# Minibinder design review: an Erythrobacteraceae dipeptidyl-peptidase SH3 domain-containing protein

The target was a bacterial dipeptidyl-peptidase SH3 domain-containing protein from Erythrobacteraceae.

Target sequence, possibly a single domain: MPAEPLRLTGAVDRPVPGTLPLRGDLAHIALARTHLVQNYVAPLPGAVGARPTSLRLQPAEDSPVVAELAPAQPLEILDRAGAWIWVCLGPQGPSGYVPASALA

Starting minibinder: MRRYRLSRAALLAVLDKYAELRRQYGDPDEAARQAAAWFFRTHRVAEEDRELADARLYDAFYQYERYGGDKDRVVAYFNRPPQ

Co-folded model of the target and the binder:
């Protein structure tokens, strides 16, 4: 079901991690009308490099994997956490982390 | 990937304006729309940043209501480090 527009007096939605490009402090700007966070980001376009890579919930090698990403797959770049890049496959998700070296 | 920074001075000014308008409008979201309109008339914001700025303003008004009108707590919220 689509998320309801925000109201100043209403409750905020807290979706399951990785399902939307939203984390505790930051979200994709497309979510501004429906999800409240401290900051929003206008993404940069990007793509997976020549080799497949895993989309991870956390910026760590031992993180649970959300999805496997194909070479050259388009994605949106949202933030950098050291050697890890927080990305999403679109404004409606999913989202997660990939190694910076895995991107084109 | 681009973010919009709302300065402490701009934040306090728009919260003061929101508080004024909140006394006029029964609907807090209407007061928020009017405060945001005032902000864009009185502050220079690049066209590409308007959506980001609008989102930051809405969050400021939300926190203002959540904190019962305590501007200092809203400022503190906006100064929290990213997670």
């Amino acid at each position: 079901m689509p998320a309801e527009p925000l109201r100043l007096t209403g409750a905020v939605d807290r979706p399951v991690p990785g399902t939307l490009p939203l984390r505790g402090d930051l979200a994709h700007i497309a979510l501004a009308r429906t999800h409240l966070v401290q900051n929003y980001v206008a993404p940069l376009p990007g793509a997976v490099g020549a080799r497949p890579t895993s989309l991870r919930l956390q910026p760590a090698e031992d993180s649970p994997v959300v999805a496997e990403l194909a070479p050259a797959q388009p994605l949106e770049i949202l933030d950098r956490a050291g050697a890890w890049i927080w990305v999403c496959l679109g404004p409606q998700g999913p989202s997660g982390y990939v190694p910076a070296s895995a991107l084109a | 990937m681009r973010r919009y920074r709302l300065s402490r001075a701009a934040l306090l000014a728009v919260l003061d304006k929101y508080a004024e308008l909140r006394r006029q409008y029964g609907d807090p979201d209407e007061a928020a729309r009017q405060a945001a309109a005032w902000f864009f008339r009185t502050h220079r914001v690049a066209e590409e940043d308007r959506e980001l700025a609008d989102a930051r303003l809405y969050d400021a008004f939300y926190q203002y209501e959540r904190y019962g009108g305590d501007k200092d707590r809203v400022v503190a919220y906006f100064n929290r480090p990213p997670q």

All structures and outcomes below were computed, and none was confirmed by experiment.

## P82K

Binder P82, in the C-terminal loop, rested against target D25. P82K was likely a wash for predicted binding and was not kept. The lysine only grazed D25 and formed no salt bridge, perhaps because a flexible side chain near the chain end is hard to hold in place.

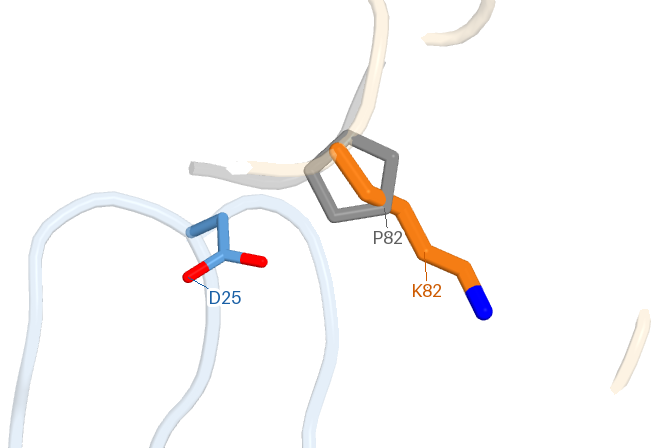
P82K near target D25, with the old side chain in gray, the new one in orange and the target residue in blue. Throughout, dashed lines are the polar contacts of just the one model drawn; only those that persist from model to model count as bonds in the text.

## R56Y

Binder R56, on helix 3, hydrogen-bonded to the backbone of target Q38 and lay against target N39. When evaluated, R56Y hurt predicted binding, so the parent sequence stood. The tyrosine found no stable contact, and binder M1 lost touch with target I77. A rigid ring probably could not reach the polar groups available to arginine.

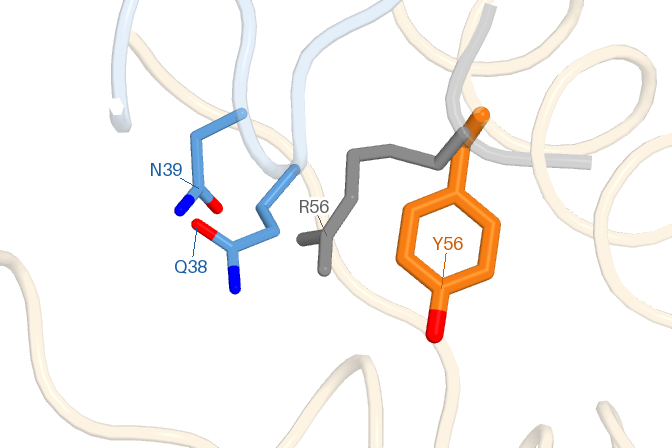
R56Y with target Q38 and N39.

## E65Q

Binder E65, on helix 3, only brushed target L8. I'd call E65Q neutral for predicted binding, and it was left out. Glutamine made the same marginal contact, suggesting that the charge here mattered little.

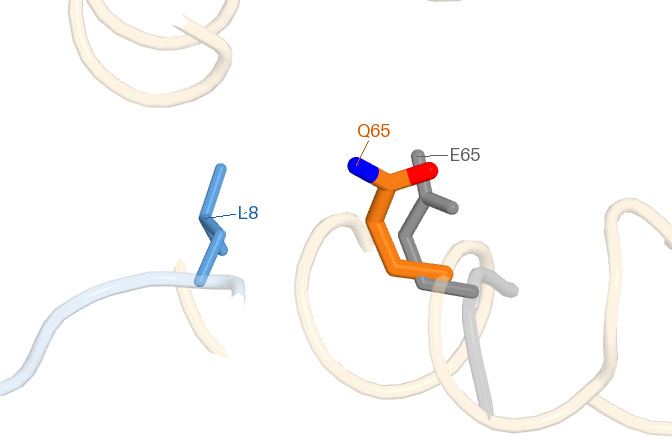
E65Q beside target L8.

## D29E+R80N

Binder D29, on helix 2, sat against target L8 and hydrogen-bonded to its backbone, while binder R80, in the C-terminal loop, skimmed target Q38. D29E+R80N was likely an improvement in modelled binding, and this variant became the parent sequence.

E29 preserved both interactions with L8, and N80 had no lasting target contact. Binder P81 settled against target Q38, while binder Y77 lost its backbone hydrogen bond to that residue. Glutamate's reach or a rearranged tail may have helped, but neither edit was tried alone.

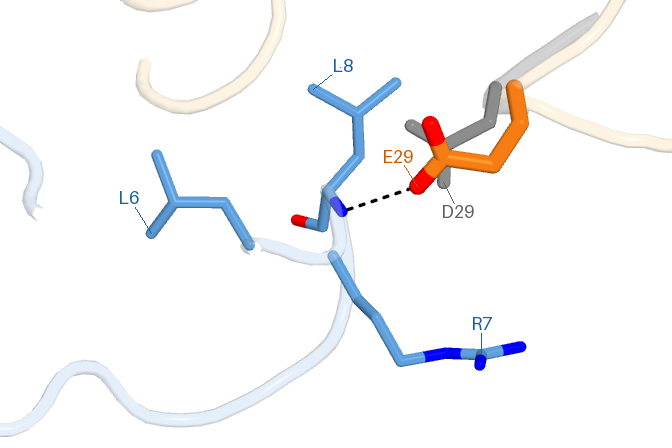
D29E with target L6, R7 and L8.

## M1Q

Binder M1, at the N-terminus, nestled among target V41, P43, L44, I77, L78 and D79. On evaluation, M1Q weakened predicted binding and was dropped. Glutamine lost P43, L44 and I77, although hydrogen bonds appeared from binder R56 to target N39 and from binder Y77 to target Q38. Its polar amide probably suited this largely hydrophobic patch less well than methionine did.

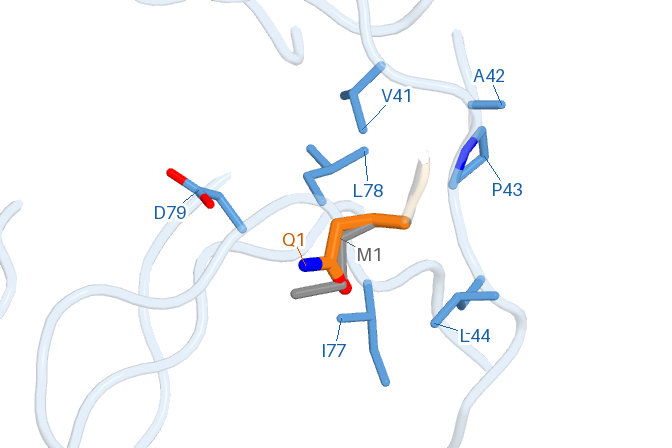
M1Q among target V41, A42, P43, L44, I77, L78 and D79.

## Y18F

Binder Y18, on helix 1, leaned on target L8. I'd call Y18F a winner for predicted binding, and it was carried forward. Phenylalanine touched the same leucine, so the contacts did not explain the gain. Shedding a hydroxyl may have made the ring easier to bury.

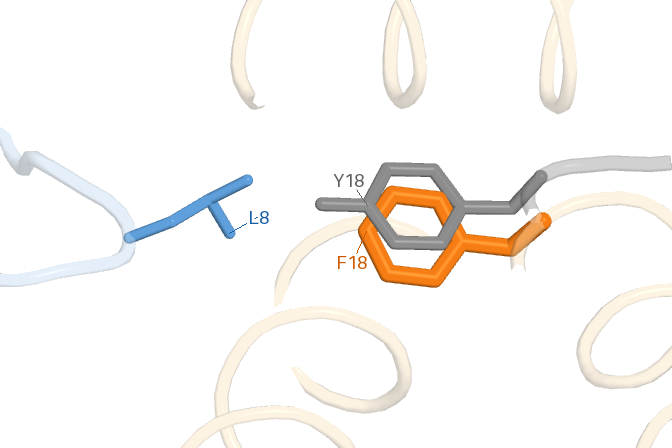
Y18F beside target L8.

## M1F+R2Y

Binder M1 occupied the hydrophobic patch, while neighboring R2 lay against target A42 and shared a backbone-to-backbone hydrogen bond with it. M1F+R2Y was likely a major setback for predicted binding and was discarded. The binder could not be placed reliably, leaving no new contacts to interpret. Adjacent aromatic rings may have crowded the site, but either edit could have been responsible.

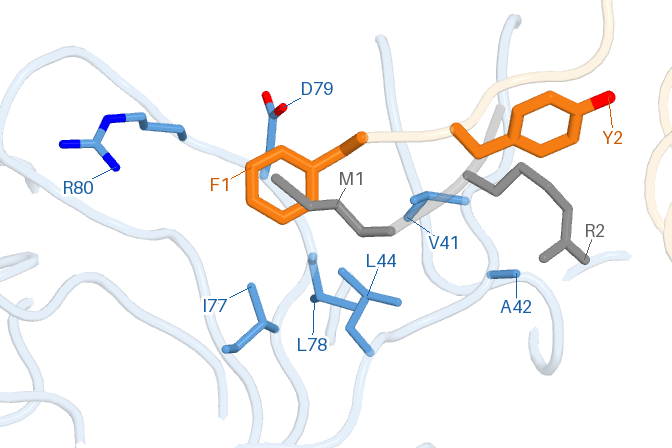
M1F+R2Y with target V41, A42, L44, I77, L78, D79 and R80.

## M1Q on the parent sequence carrying F18

Binder M1 still spanned target V41, P43, L44 and I77 through D79. Binding was evaluated again for M1Q, which hurt it badly in the prediction, so methionine stayed. Glutamine held only V41 and L78. A new hydrogen bond from binder R56 to target N39 apparently could not offset the lost nonpolar contact.

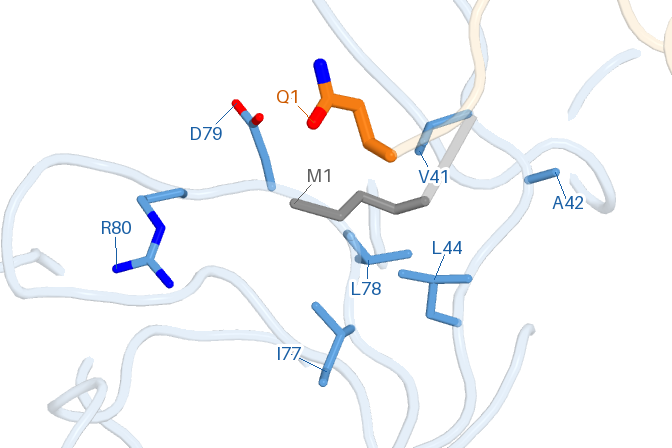
M1Q with target V41, A42, L44, I77, L78, D79 and R80.

## F78W

Binder F78, on helix 4, made glancing contact with target Q38. I'd count F78W a winner for modelled binding, and it joined the parent sequence. Tryptophan pressed against Q38, and binder D59 picked up contact with target V37. The larger ring plausibly filled space that phenylalanine had left open.

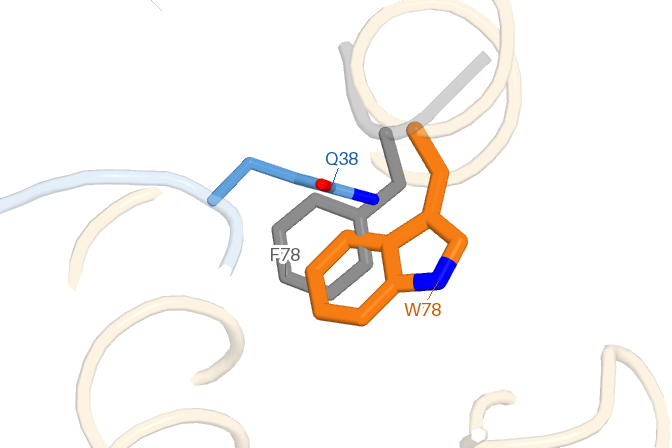
F78W beside target Q38.

## Y58A

Binder Y58, on helix 3, lay against target L6 and L8 and hydrogen-bonded to the backbone of each. Y58A was likely a severe setback for computed binding and was not adopted. No trustworthy bound arrangement emerged. Removing both ring and hydroxyl probably took away an anchor on the target's N-terminal loop.

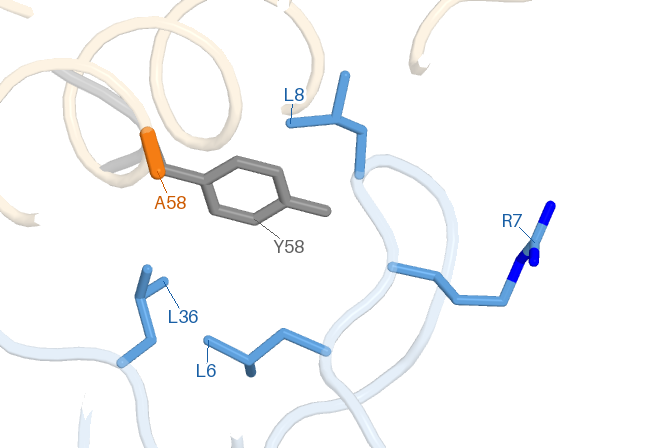
Y58A laid onto the parent sequence's pose, with target L6, R7, L8 and L36.

## M1Q on the parent sequence carrying W78

Binder M1 had retained its contacts across the target's hydrophobic patch. Evaluated in this background, M1Q sharply reduced predicted binding and was again rejected. Glutamine touched target V41, L78 and D79 but missed P43, L44 and I77. Binder R56 gained a hydrogen bond to target N39, while binder D59 lost target V37. The gains made elsewhere seemed not to have relaxed the preference for methionine.

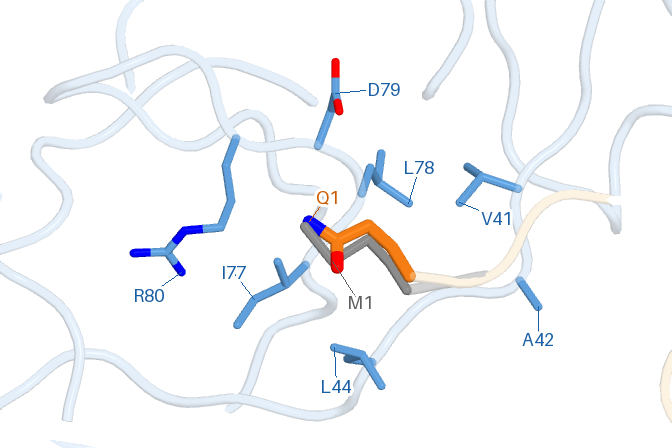
M1Q among target V41, A42, L44, I77, L78, D79 and R80.

## L21A

Binder L21, on helix 1, had no consistent contact with the target. I'd call L21A neutral for expected binding, and the parent sequence kept leucine. Alanine also stayed off the target, although binder P28 came against target L8. Side-chain size here appeared to matter little to the interface.

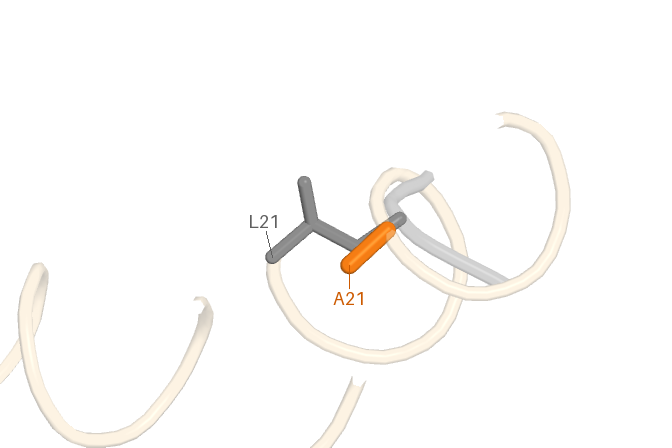
L21A, with no target residue close enough to draw.

## D59E

Binder D59, on helix 3, sat against target L36 and V37. D59E was likely a large setback for predicted binding and was set aside. Glutamate kept L36 but traded V37 for target Q38. Binder P81 lost target D25, while binder R56 gained a hydrogen bond to target N39. With the charge unchanged, the extra length was the probable problem.

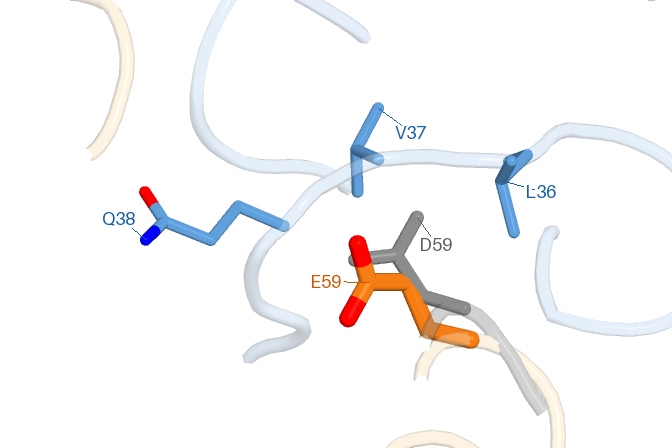
D59E with target L36, V37 and Q38.

## R2F+E51I

Binder R2 paired its backbone with target A42, and binder E51, on helix 3, touched target I29. When evaluated, R2F+E51I greatly hurt modelled binding, and neither edit was kept. The binder's placement was too uncertain to show why. Both variants with an aromatic residue at binder position 2 fared badly, which cast suspicion on that choice, but each carried another edit.

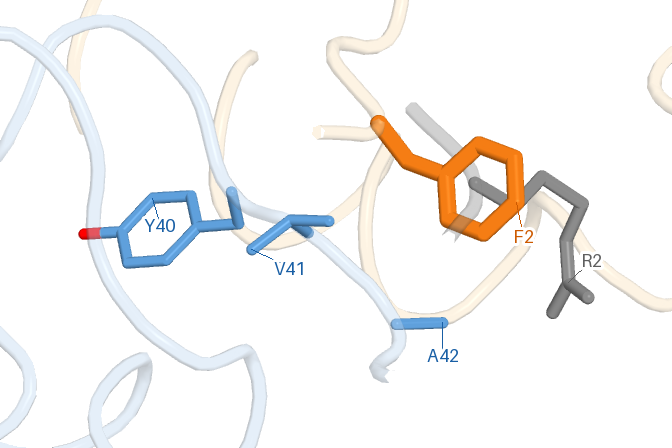
R2F laid onto the parent sequence's pose, with target Y40, V41 and A42.

## M1H

Binder M1 bridged the target segment holding V41, P43 and L44 and the strand holding I77, L78 and D79. I'd call M1H a loser for predicted binding by a wide margin, and it was dropped. Histidine retained only the I77 to D79 side. Its rigid, polar ring probably could not follow the surface as methionine's flexible chain did.

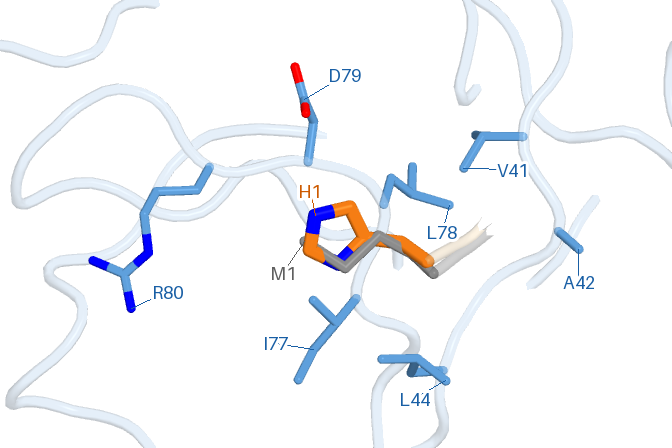
M1H with target V41, A42, L44, I77, L78, D79 and R80.

## D59T

Binder D59 still rested on target L36 and V37 without hydrogen-bonding to either. D59T was likely an improvement in predicted binding and entered the parent sequence. Threonine stayed against L36 and hydrogen-bonded to the V37 backbone. Its methyl group probably suited the nonpolar surroundings, and its hydroxyl could donate a hydrogen bond, which charged aspartate could not. Binder R56 also bonded to target N39, but that bond had appeared in losing variants too.

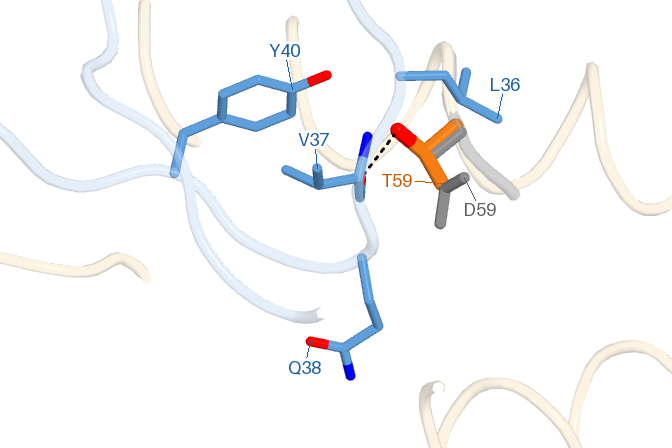
D59T with target L36, V37, Q38 and Y40.

## Y58L

Binder Y58 still held target L6 and L8 through close contact and hydrogen bonds to their backbones. Binding was evaluated for Y58L, which hurt it severely in the prediction, so tyrosine stayed. Leucine only grazed target L6, L8 and R33. Hydrogen bonds from binder R56 to target Q38 and between the backbones of binder P82 and target D25 also disappeared. Together with Y58A, this suggested that a nonpolar side chain was insufficient without tyrosine's reach, its hydroxyl or both.

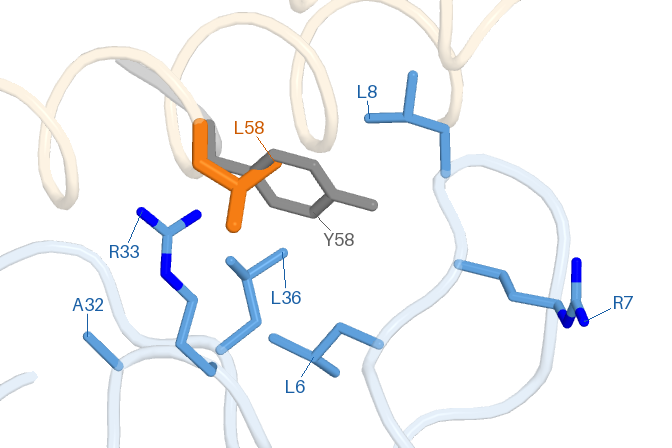
Y58L with target L6, R7, L8, A32, R33 and L36.

## Y18F+D29E+D59T+F78W+R80N

The best design combined these edits. Its predicted binding was far better than that of the start, and its interface was modelled with confidence.

Final sequence: MRRYRLSRAALLAVLDKFAELRRQYGDPEEAARQAAAWFFRTHRVAEEDRELADARLYTAFYQYERYGGDKDRVVAYWNNPPQ

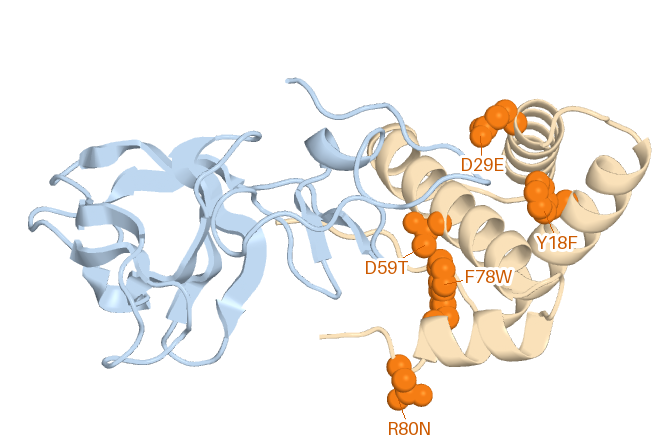
The final complex, with the target in pale blue, the binder in pale orange and the side chains that differ from the start as orange spheres.

## What the predictions favored

At the target's hydrophobic patch around V41, L44, I77 and L78, the predictions favored a flexible, nonpolar methionine at binder position 1. At the target's N-terminal loop, they favored binder Y58, which combined ring contact with hydrogen bonds to the backbone, and binder F18 against target L8. Binder E29 also engaged that leucine, though its benefit could not be separated from that of R80N.

Along target L36 to N39, the preferred binder residues were a long hydrogen-bond donor in R56, a short hydroxyl-bearing side chain in T59 and a broad ring in W78. Other contacts persisted untested, including binder R3's salt bridge to target D79, binder L52 against target I29 and Y40 to A42, and binder Y62 against target L8, V12 and L36.

The predictions argued against polar replacements for binder M1, aliphatic replacements for Y58, tyrosine at 56 and glutamate at 59. Phenylalanine at binder position 1 and aromatics at position 2 looked risky, but were seen only in paired edits. Binder positions 21, 65 and 82 tolerated the edits tried without predicted gain.